The target is a two-component system response regulator from Sphingobacterium.

Target sequence: MIPKYGHILLIEDDLDLATMLIDYLSNFGFDVSHAMSAEEGISYYKINKYDILVVDIQLPNWDGFQFVEYISQLNKNQFVLFLTARLSKPDRLKGLRLGGNDYITKPFDVEELSLKLQNYMVKQPVVCQLQLNIGDIKLDRNLLAIEFNDKSRQVVSPREFELWTFLASKPNIVLKREEILLALWGDNDYFLGRSLDVFICKIRKMLKRSRYVAIKTVYKVGFILEVDFNNCH

Starting binder sequence: SMKEMMMEKMRPFILLYIEQKRKFQRELRRLKRLSKTSGKALREWYELRKEREKWAEVQQKKWKEILRLLNQ

Predicted starting complex, target first:
């Protein structure tokens, strides 16, 4: 399943709770990575990008505030949601000084947690979280545009953009015609197949500007978005 | 739908887990403080820790069953 809302790093030392939260949030369209400690979380943060940090304040060794203080030195604009047993006045002030983003108190309803995360992802500036690079092209959902290596842009319809993102999410994999139709239109019929062929033709023409990305027809099966990762910079 | 029904089972389970874990934590902290002056409280602290671990194992098994039914 392709994540719908984004990538979370969960800092939580209770493995059972973490597992349950991961299972729940994954069904709500989040991709969740888990760290058992602040130190492990820092290691992951240095090599990956995350849309949201969900941080339990009560951690062994480094607490959640110390973790976020360190993260803020690496990225001042990182959104953080704190999990806390209680917000004392010193803790509230500390959170605000760290550029505190939001909090939820334990015990919490996991639906409330999910809604806070979803609301943040909807309200975030779209450009940073909705740009997808593939080969030498960029997909920009905020502009509904495809940007090529020469910096030229092509604005597309919402349906075309959905097709672009679906193909780009599965590079170098043969996608069956019916698979594409079901994903984009929820149905597989003859007239929708004609619409798909028109969109594919448009995409193929746009890809003439790319050196590393092409779309090929696989006879009697479907299409493949071929991407040359080895030569793309 | 079946997925929606299973998600509705997940939600209260997680809430109850969090609530019960907090109850264990509060009592364990209380007993730990008293254990500085009471051998009885120290023994009760150890027994409650064992009870929490057994409870957690039961919850883990129940959660795996919920996931099994969800992925059916």
């Amino acid at each position: 399943m392709i994540p719908k809302y984004g990538h979370i790093l969960l800092i939580e030392d209770d493995l059972d709770l973490a597992t349950m939260l991961i299972d729940y949030l994954s069904n709500f369209g989040f991709d969740v990575s888990h760290a058992m400690s602040a130190e492990e979380g820092i290691s992951y943060y240095k090599i990956n990008k995350y849309d949201i940090l969900v941080v339990d304040i009560q951690l062994p060794n480094w607490d959640g505030f110390q973790f976020v203080e360190y993260i803020s030195q690496l990225n001042k604009n990182q959104f953080v949601l704190f999990l806390t047993a209680r917000l004392s006045k010193p803790d509230r002030l500390k959170g605000l000084r760290l550029g505190g983003n939001d909090y939820i108190t334990k015990p919490f309803d996991v639906e409330e947690l999910s809604l806070k995360l979803q609301n943040y992802m909807v309200k975030q500036p779209v450009v940073c979280q909705l740009q997808l690079n593939i080969g030498d092209i960029k997909l920009d959902r905020n502009l509904l545009a495809i940007e090529f290596n020469d910096k030229s842009r092509q604005v597309v319809s919402p349906r075309e953009f959905e097709l672009w993102t679906f193909l780009a999410s599965k590079p170098n994999i043969v996608l069956k015609r019916e698979e594409i139709l079901l994903a984009l239109w929820g149905d597989n019929d003859y007239f929708l197949g004609r619409s798909l062929d028109v969109f594919i033709c448009k995409i193929r023409k746009m890809l003439k500007r790319s050196r590393y990305v092409a779309i090929k027809t696989v006879y009697k099966v479907g299409f493949i978005l071929e991407v040359d990762f080895n030569n793309c910079h | 739908s079946m997925k929606e029904m299973m998600m509705e089972k997940m939600r209260p389970f997680i809430l109850l887990y969090i609530e019960q874990k907090r109850k264990f934590q509060r009592e364990l902290r209380r007993l730990k403080r008293l254990s500085k002056t009471s051998g009885k409280a120290l023994r009760e602290w150890y027994e409650l820790r064992k009870e929490r671990e057994k409870w957690a194992e039961v919850q883990q098994k129940k959660w795996k069953e919920i996931l099994r039914l969800l992925n059916q």

Every effect on binding reported here, like every structure, comes from computation rather than experiment.

## Variant 1: L70A

Leu70, on the binder's second helix, only grazes the target's Asn27. Shortening it to alanine is predicted to strengthen binding, and this variant becomes the current lead. Ala70 makes no lasting contact with the target, so the contacts leave the gain unexplained.

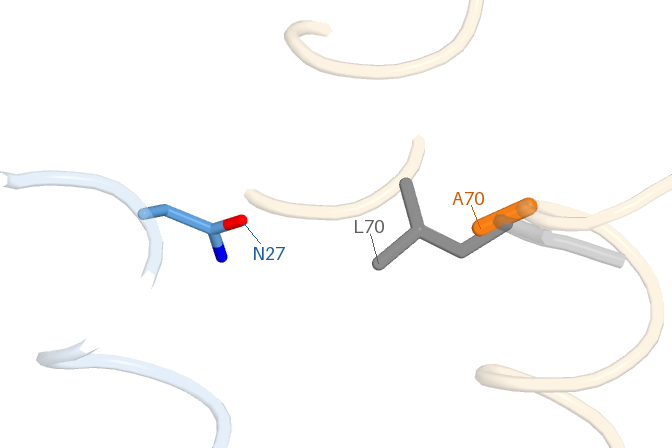
L70A beside the target's Asn27, with the old side chain in gray, the new one in orange and target residues in blue. These views use one predicted model apiece and draw its polar contacts as dashes; some don't hold up in repeat predictions, and the text doesn't count them.

## Variant 2: L67F

Phenylalanine replaces the binder's Leu67, a second-helix residue that rests against the target's Asp23. Predicted binding is much weaker, and the current lead keeps leucine. The variant cannot be placed reliably on the target, perhaps because a broad, rigid ring does not fit beside the helix bearing Asp23.

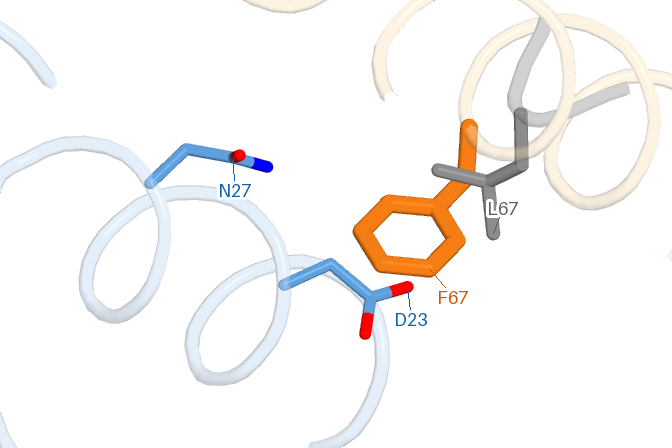
L67F with the target's Asp23 and Asn27.

## Variant 3: M7I

Met7, on the binder's first helix, lies against the target's Tyr24, Asn27 and Phe28. With isoleucine there, the variant underperforms in silico and is set aside. No dependable bound arrangement emerges. Isoleucine is also hydrophobic, but it branches next to the backbone and may be unable to follow the surface as methionine does.

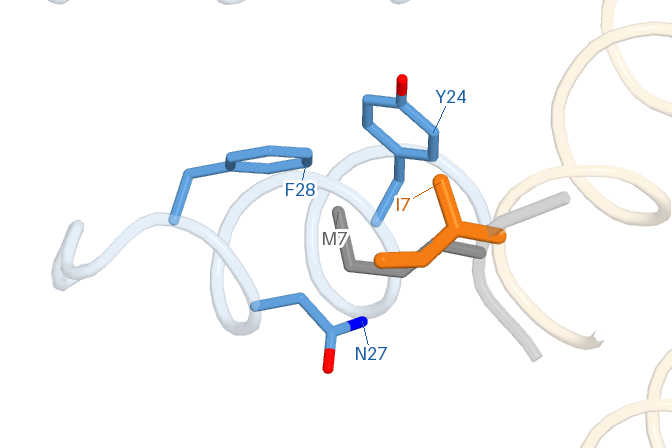
M7I with the target's Tyr24, Asn27 and Phe28.

## Variant 4: K3E

This replacement reverses the charge of the binder's Lys3, which touches the target's Asn27 and hydrogen-bonds to its backbone. The predicted effect is negative, so lysine stays. Glu3 merely brushes the target's Ile2, and farther along the first helix Leu15 loses contact with the target's Pro107 and Phe108. An added negative charge may shift how the binder sits on this acidic target.

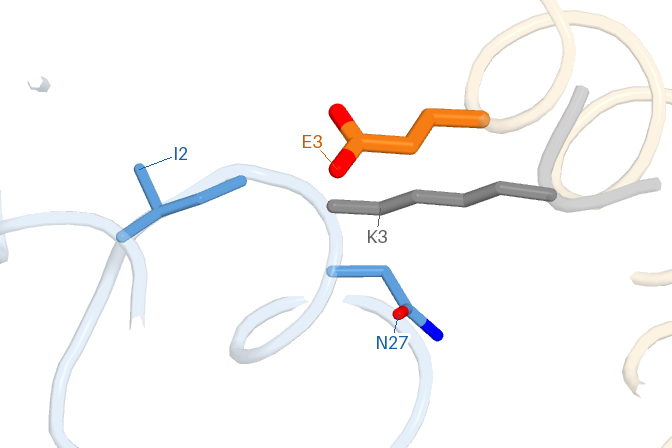
K3E with the target's Ile2 and Asn27.

## Variant 5: M6L and W63L

Two binder residues become leucine. Met6 scarcely reaches the target's Asn27, whereas Trp63, on the second helix, covers the target's Met20 and Asp23 and hydrogen-bonds to the latter. The variant is predicted to bind far worse and is dropped. Its position on the target is uncertain. Losing the indole's broad face and hydrogen-bond donor is the likelier cause, although the two replacements are not separated.

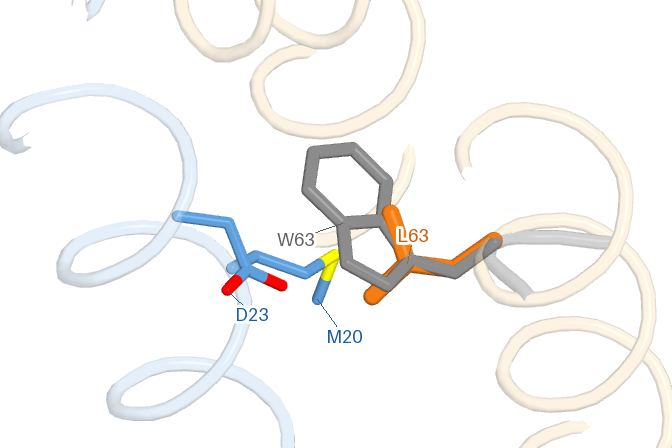
W63L with the target's Met20 and Asp23, the variant superimposed on the earlier design's pose.

## Variant 6: Q25R

Gln25, on the binder's first helix, has no consistent partner on the target. The arginine variant outperforms the current lead in silico and takes its place. Arg25 just reaches the target's Gln58. So faint a contact explains little, though the positive charge may suit the target's nearby Asp13 and Asp14.

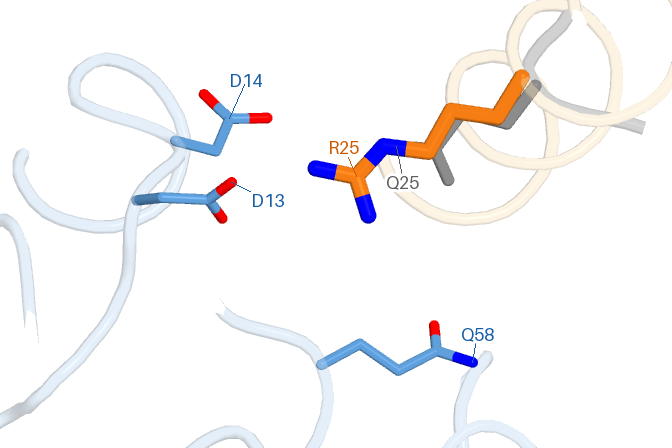
Q25R with the target's Asp13, Asp14 and Gln58.

## Variant 7: L15E

Glutamate replaces the binder's Leu15, which sits on Pro107 and Phe108 in a target loop. The predicted effect is strongly negative, and the replacement is not kept. Glu15 brings a negative charge close to the target's Asp109. The binder's Arg11 loses its salt bridge to that aspartate and its contact with the target's Tyr24, while the binder's Tyr17 no longer leans on the target's Asp14. Repulsion probably compounds the loss of hydrophobic packing.

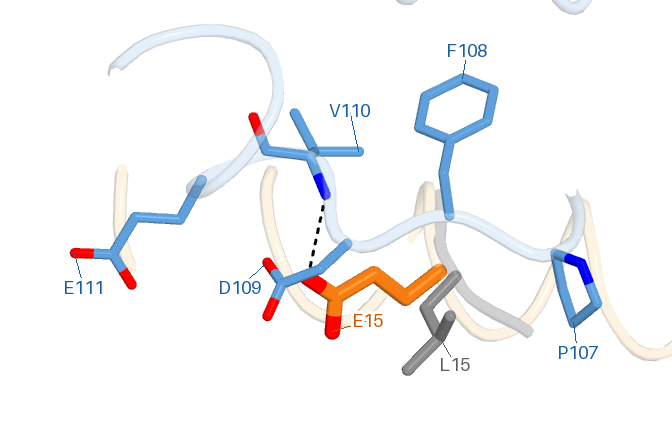
L15E with the target's Pro107, Phe108, Asp109, Val110 and Glu111.

## Variant 8: L15F

The same leucine, resting on the target's Pro107 and Phe108, now becomes phenylalanine. Predicted binding is stronger, and Phe15 enters the current lead. Its partners are unchanged, which suggests a better fit to the same patch: aromatic faces often pair well with proline and with other aromatic rings.

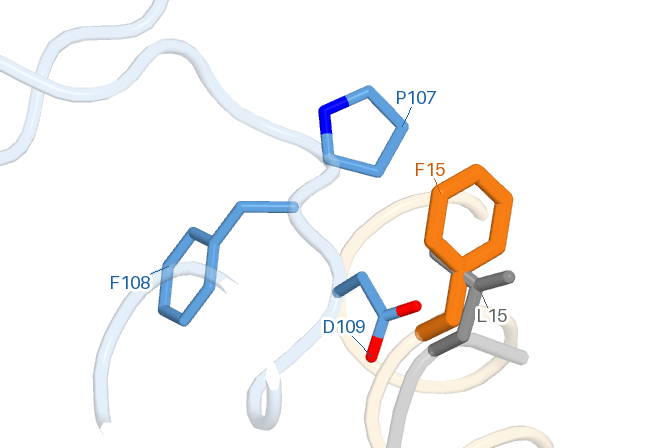
L15F with the target's Pro107, Phe108 and Asp109.

## Variant 9: F15L and R25V

The binder's Phe15, on the target's Pro107 and Phe108, returns to leucine. Valine also replaces Arg25, which in the current lead hydrogen-bonds to the target's Gln58 and lies near the like charge of its Lys106. The pair is predicted to weaken binding and is discarded. Leu15 holds only Pro107 and Val25 has no stable contact, though the binder's Tyr17 gains one with the target's Asp16. The previous variant suggests that losing the ring contributes; valine's share is unknown.

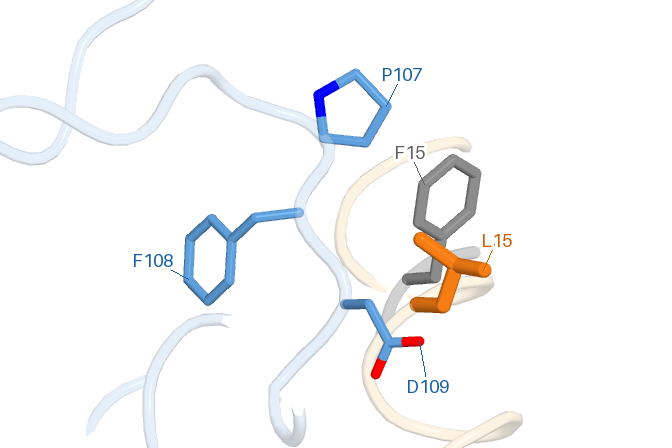
F15L with the target's Pro107, Phe108 and Asp109.

## Variant 10: M6E

The binder's Met6, in only glancing contact with the target's Asn27, becomes glutamate. This variant is predicted to bind worse, so methionine remains. Glu6 finds no regular partner, but other binder residues change theirs: Lys3 stops packing against the target's Asn27, Met7 leaves its Tyr24, and Gln60 loses a hydrogen bond to its Asp16. A new salt bridge from the binder's Arg25 to the target's Asp13 apparently does not compensate. As with K3E, negative charge at this end of the helix may disturb the binder's seating.

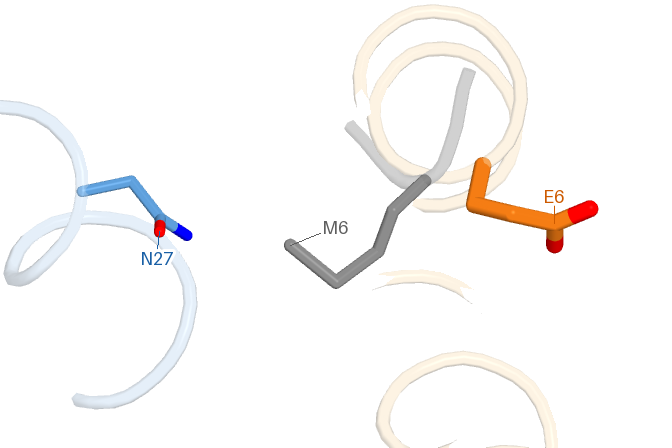
M6E with the target's Asn27.

## Variant 11: K21Q and W63G

Glutamine replaces the binder's Lys21, which forms a salt bridge with the target's Asp14, and glycine replaces Trp63, the partner of the target's Met20 and Asp23. The variant underperforms by a wide margin in silico, leaving the current lead unchanged. No well-defined complex is predicted. Either replacement could contribute, but the parallel with variant 5 points toward the missing tryptophan, and glycine may also loosen the helix.

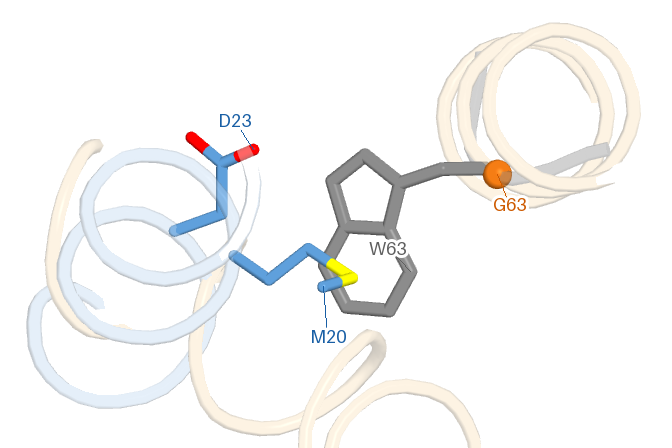
W63G with the target's Met20 and Asp23, the variant superimposed on the earlier design's pose.

## Variant 12: Q60R and L67M

Both replacements lie on the binder's second helix, where Gln60 touches and hydrogen-bonds to the target's Asp16, and Leu67 meets its Asp23. The predicted effect is positive, and both are carried forward. Arg60 forms a salt bridge with Asp16, while Met67 preserves the contact with Asp23. The charge pair is a plausible source of the gain, but flexible methionine may also fit where phenylalanine seemingly does not, so neither takes sole credit.

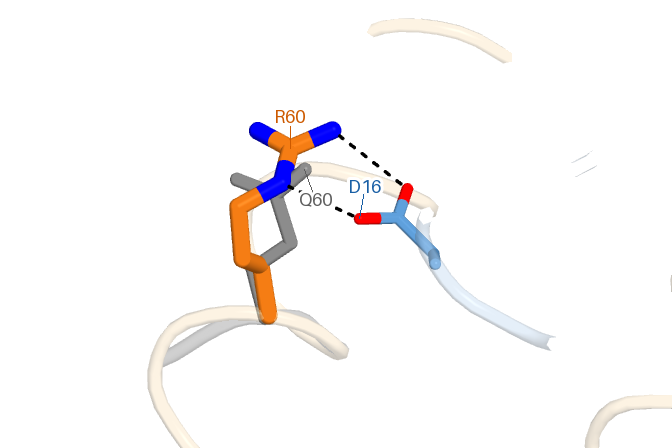
Q60R with the target's Asp16.

## Variant 13: A70F

Phenylalanine replaces the binder's Ala70, which has no lasting contact with the target. Predicted binding is essentially unchanged, and the current lead retains alanine. Phe70 settles against the target's Asn27, while the binder's Lys3 loses its hydrogen bond to that residue. The gain and loss may cancel.

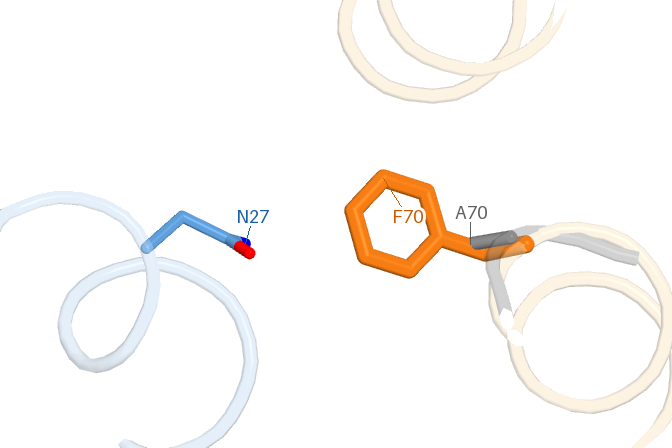
A70F with the target's Asn27.

## Variant 14: Y17N

Tyr17, midway along the binder's first helix, hydrogen-bonds to the target's Asp14 and nestles against Asp14, Leu17 and Met20. Replacing it with asparagine is predicted to weaken binding greatly, so tyrosine stays. The variant has no convincing placement on the target. Asparagine can form hydrogen bonds, but probably lacks both the reach to Asp14 and the surface to cover the hydrophobic pair.

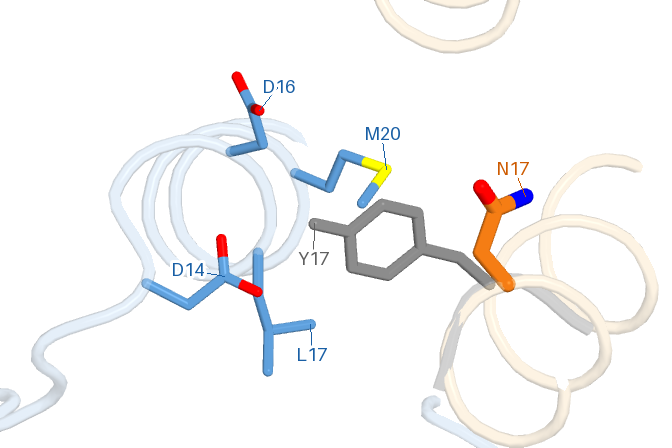
Y17N with the target's Asp14, Asp16, Leu17 and Met20, the variant superimposed on the earlier design's pose.

## Variant 15: R22E and A70Y

Glutamate replaces the binder's Arg22, which lies along the target's Lys106 and Pro107 and hydrogen-bonds to the Lys106 backbone. Tyrosine replaces the unengaged Ala70. The variant is predicted to bind better and becomes the current lead.

Glu22 packs against Lys106 and forms a salt bridge with it. Tyr70 touches and hydrogen-bonds to the target's Asn27, which again loses its hydrogen bond from the binder's Lys3. Charge complementarity and the hydroxyl that phenylalanine lacks may both help, but their effects cannot be told apart.

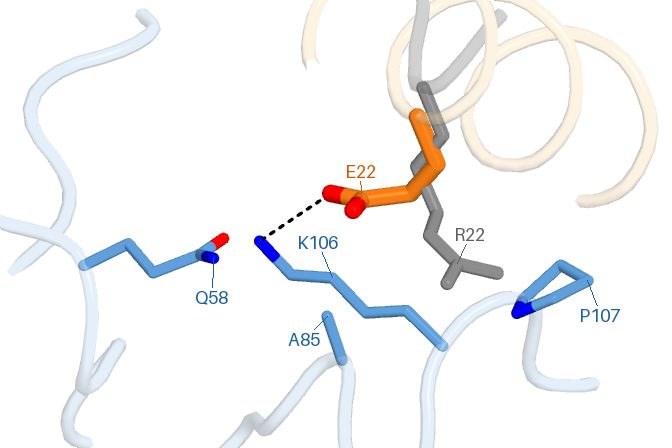
R22E with the target's Gln58, Ala85, Lys106 and Pro107.

## Variant 16: M7Q

The binder's Met7, still against the target's Tyr24, Asn27 and Phe28, becomes glutamine. The predicted effect is about neutral, and methionine is retained. Gln7 only skims Tyr24 and Asn27, while the binder's distant Arg25 loses both its packing on the target's Gln58 and its unfavorable closeness to Lys106. Set beside M7I, made in an earlier lead, this suggests that a flexible chain without a branch near the backbone matters more here than hydrophobicity.

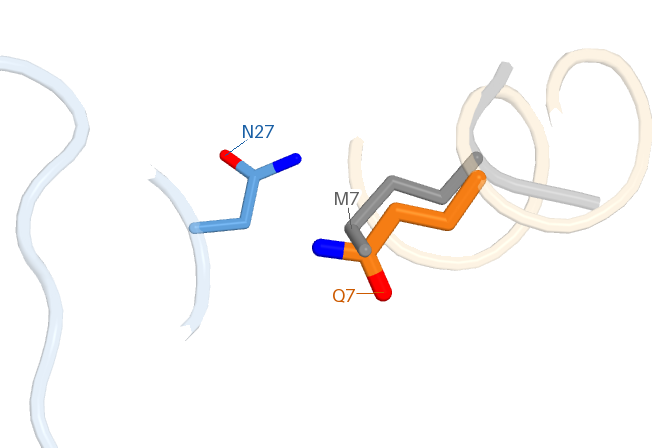
M7Q with the target's Asn27, the old binder superimposed on the new pose.

## Variant 17: F15I

Isoleucine replaces the binder's Phe15, whose ring covers the target's Pro107 and Phe108. Predicted binding is weaker, and the ring stays. Ile15 meets the target's Asp109 instead. The target's Tyr24 trades contact with the binder's Arg11 for Ile14, and the binder's Met10 picks up the target's Asp23. The shorter, branched side chain seems unable to span the loop's nonpolar patch.

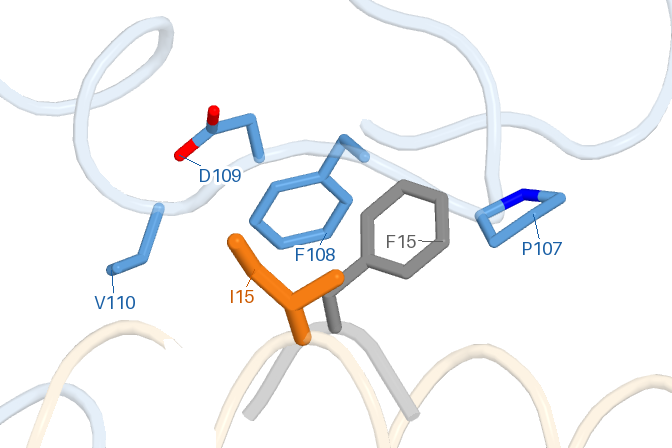
F15I with the target's Pro107, Phe108, Asp109 and Val110.

## Variant 18: K21Q

The binder's Lys21, salt-bridged to the target's Asp14, becomes glutamine, this time alone. The variant performs about as well as the current lead in silico and is not adopted. Gln21 hydrogen-bonds to Asp14, and the binder's Arg25 stops packing against the target's Gln58. A neutral donor appears sufficient, which further implicates W63G in the large loss of variant 11.

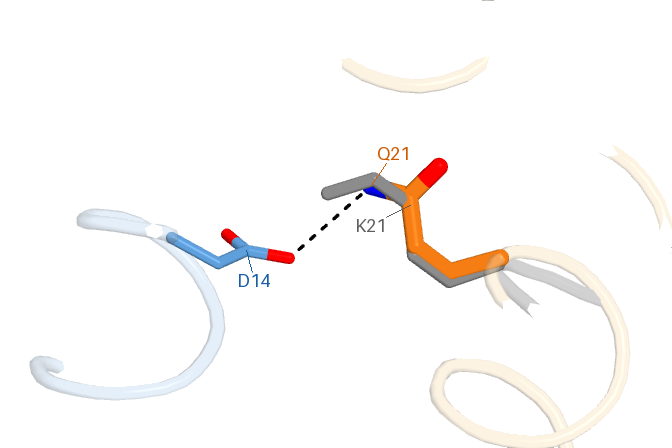
K21Q with the target's Asp14.

## What the predictions favor

The best design overall is variant 15, which is predicted to bind far better than the starting binder and differs from it by L15F, R22E, Q25R, Q60R, L67M and L70Y.

Final binder sequence: SMKEMMMEKMRPFIFLYIEQKEKFRRELRRLKRLSKTSGKALREWYELRKEREKWAEVQRKKWKEIMRLYNQ

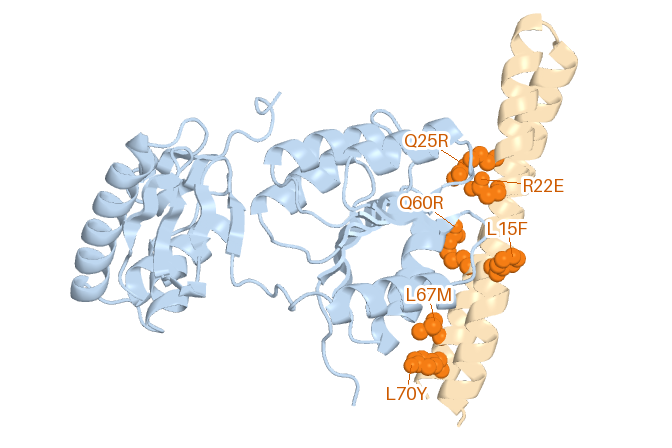
The final complex, with the target in pale blue, the binder in pale orange and side chains that differ from the start as orange spheres.

The predictions favor a binder with an aromatic center: Phe15 on the target's Pro107 and Phe108, Tyr17 across its Asp14, Leu17 and Met20, and, judging from paired replacements, Trp63 over its Met20 and Asp23. The binder's Met10, Phe13, Ile14 and Ile18 complete the modelled hydrophobic surface, though no variant tests them.

Around this center, the favored design matches the target's polar groups. The binder's Arg11 pairs with Asp109 and Glu111, its Arg60 with Asp16, its Glu22 with Lys106, its Arg25 with Gln58 and its Tyr70 with Asn27. Of these, only Arg25 shows a predicted benefit in isolation. Binder position 21 accepts lysine or glutamine, position 7 methionine or glutamine, and position 67 leucine or methionine.

The predictions disfavor glutamate at binder positions 3, 6 and especially 15, isoleucine at 7 or 15, phenylalanine at 67, and smaller side chains in place of Tyr17 or Trp63.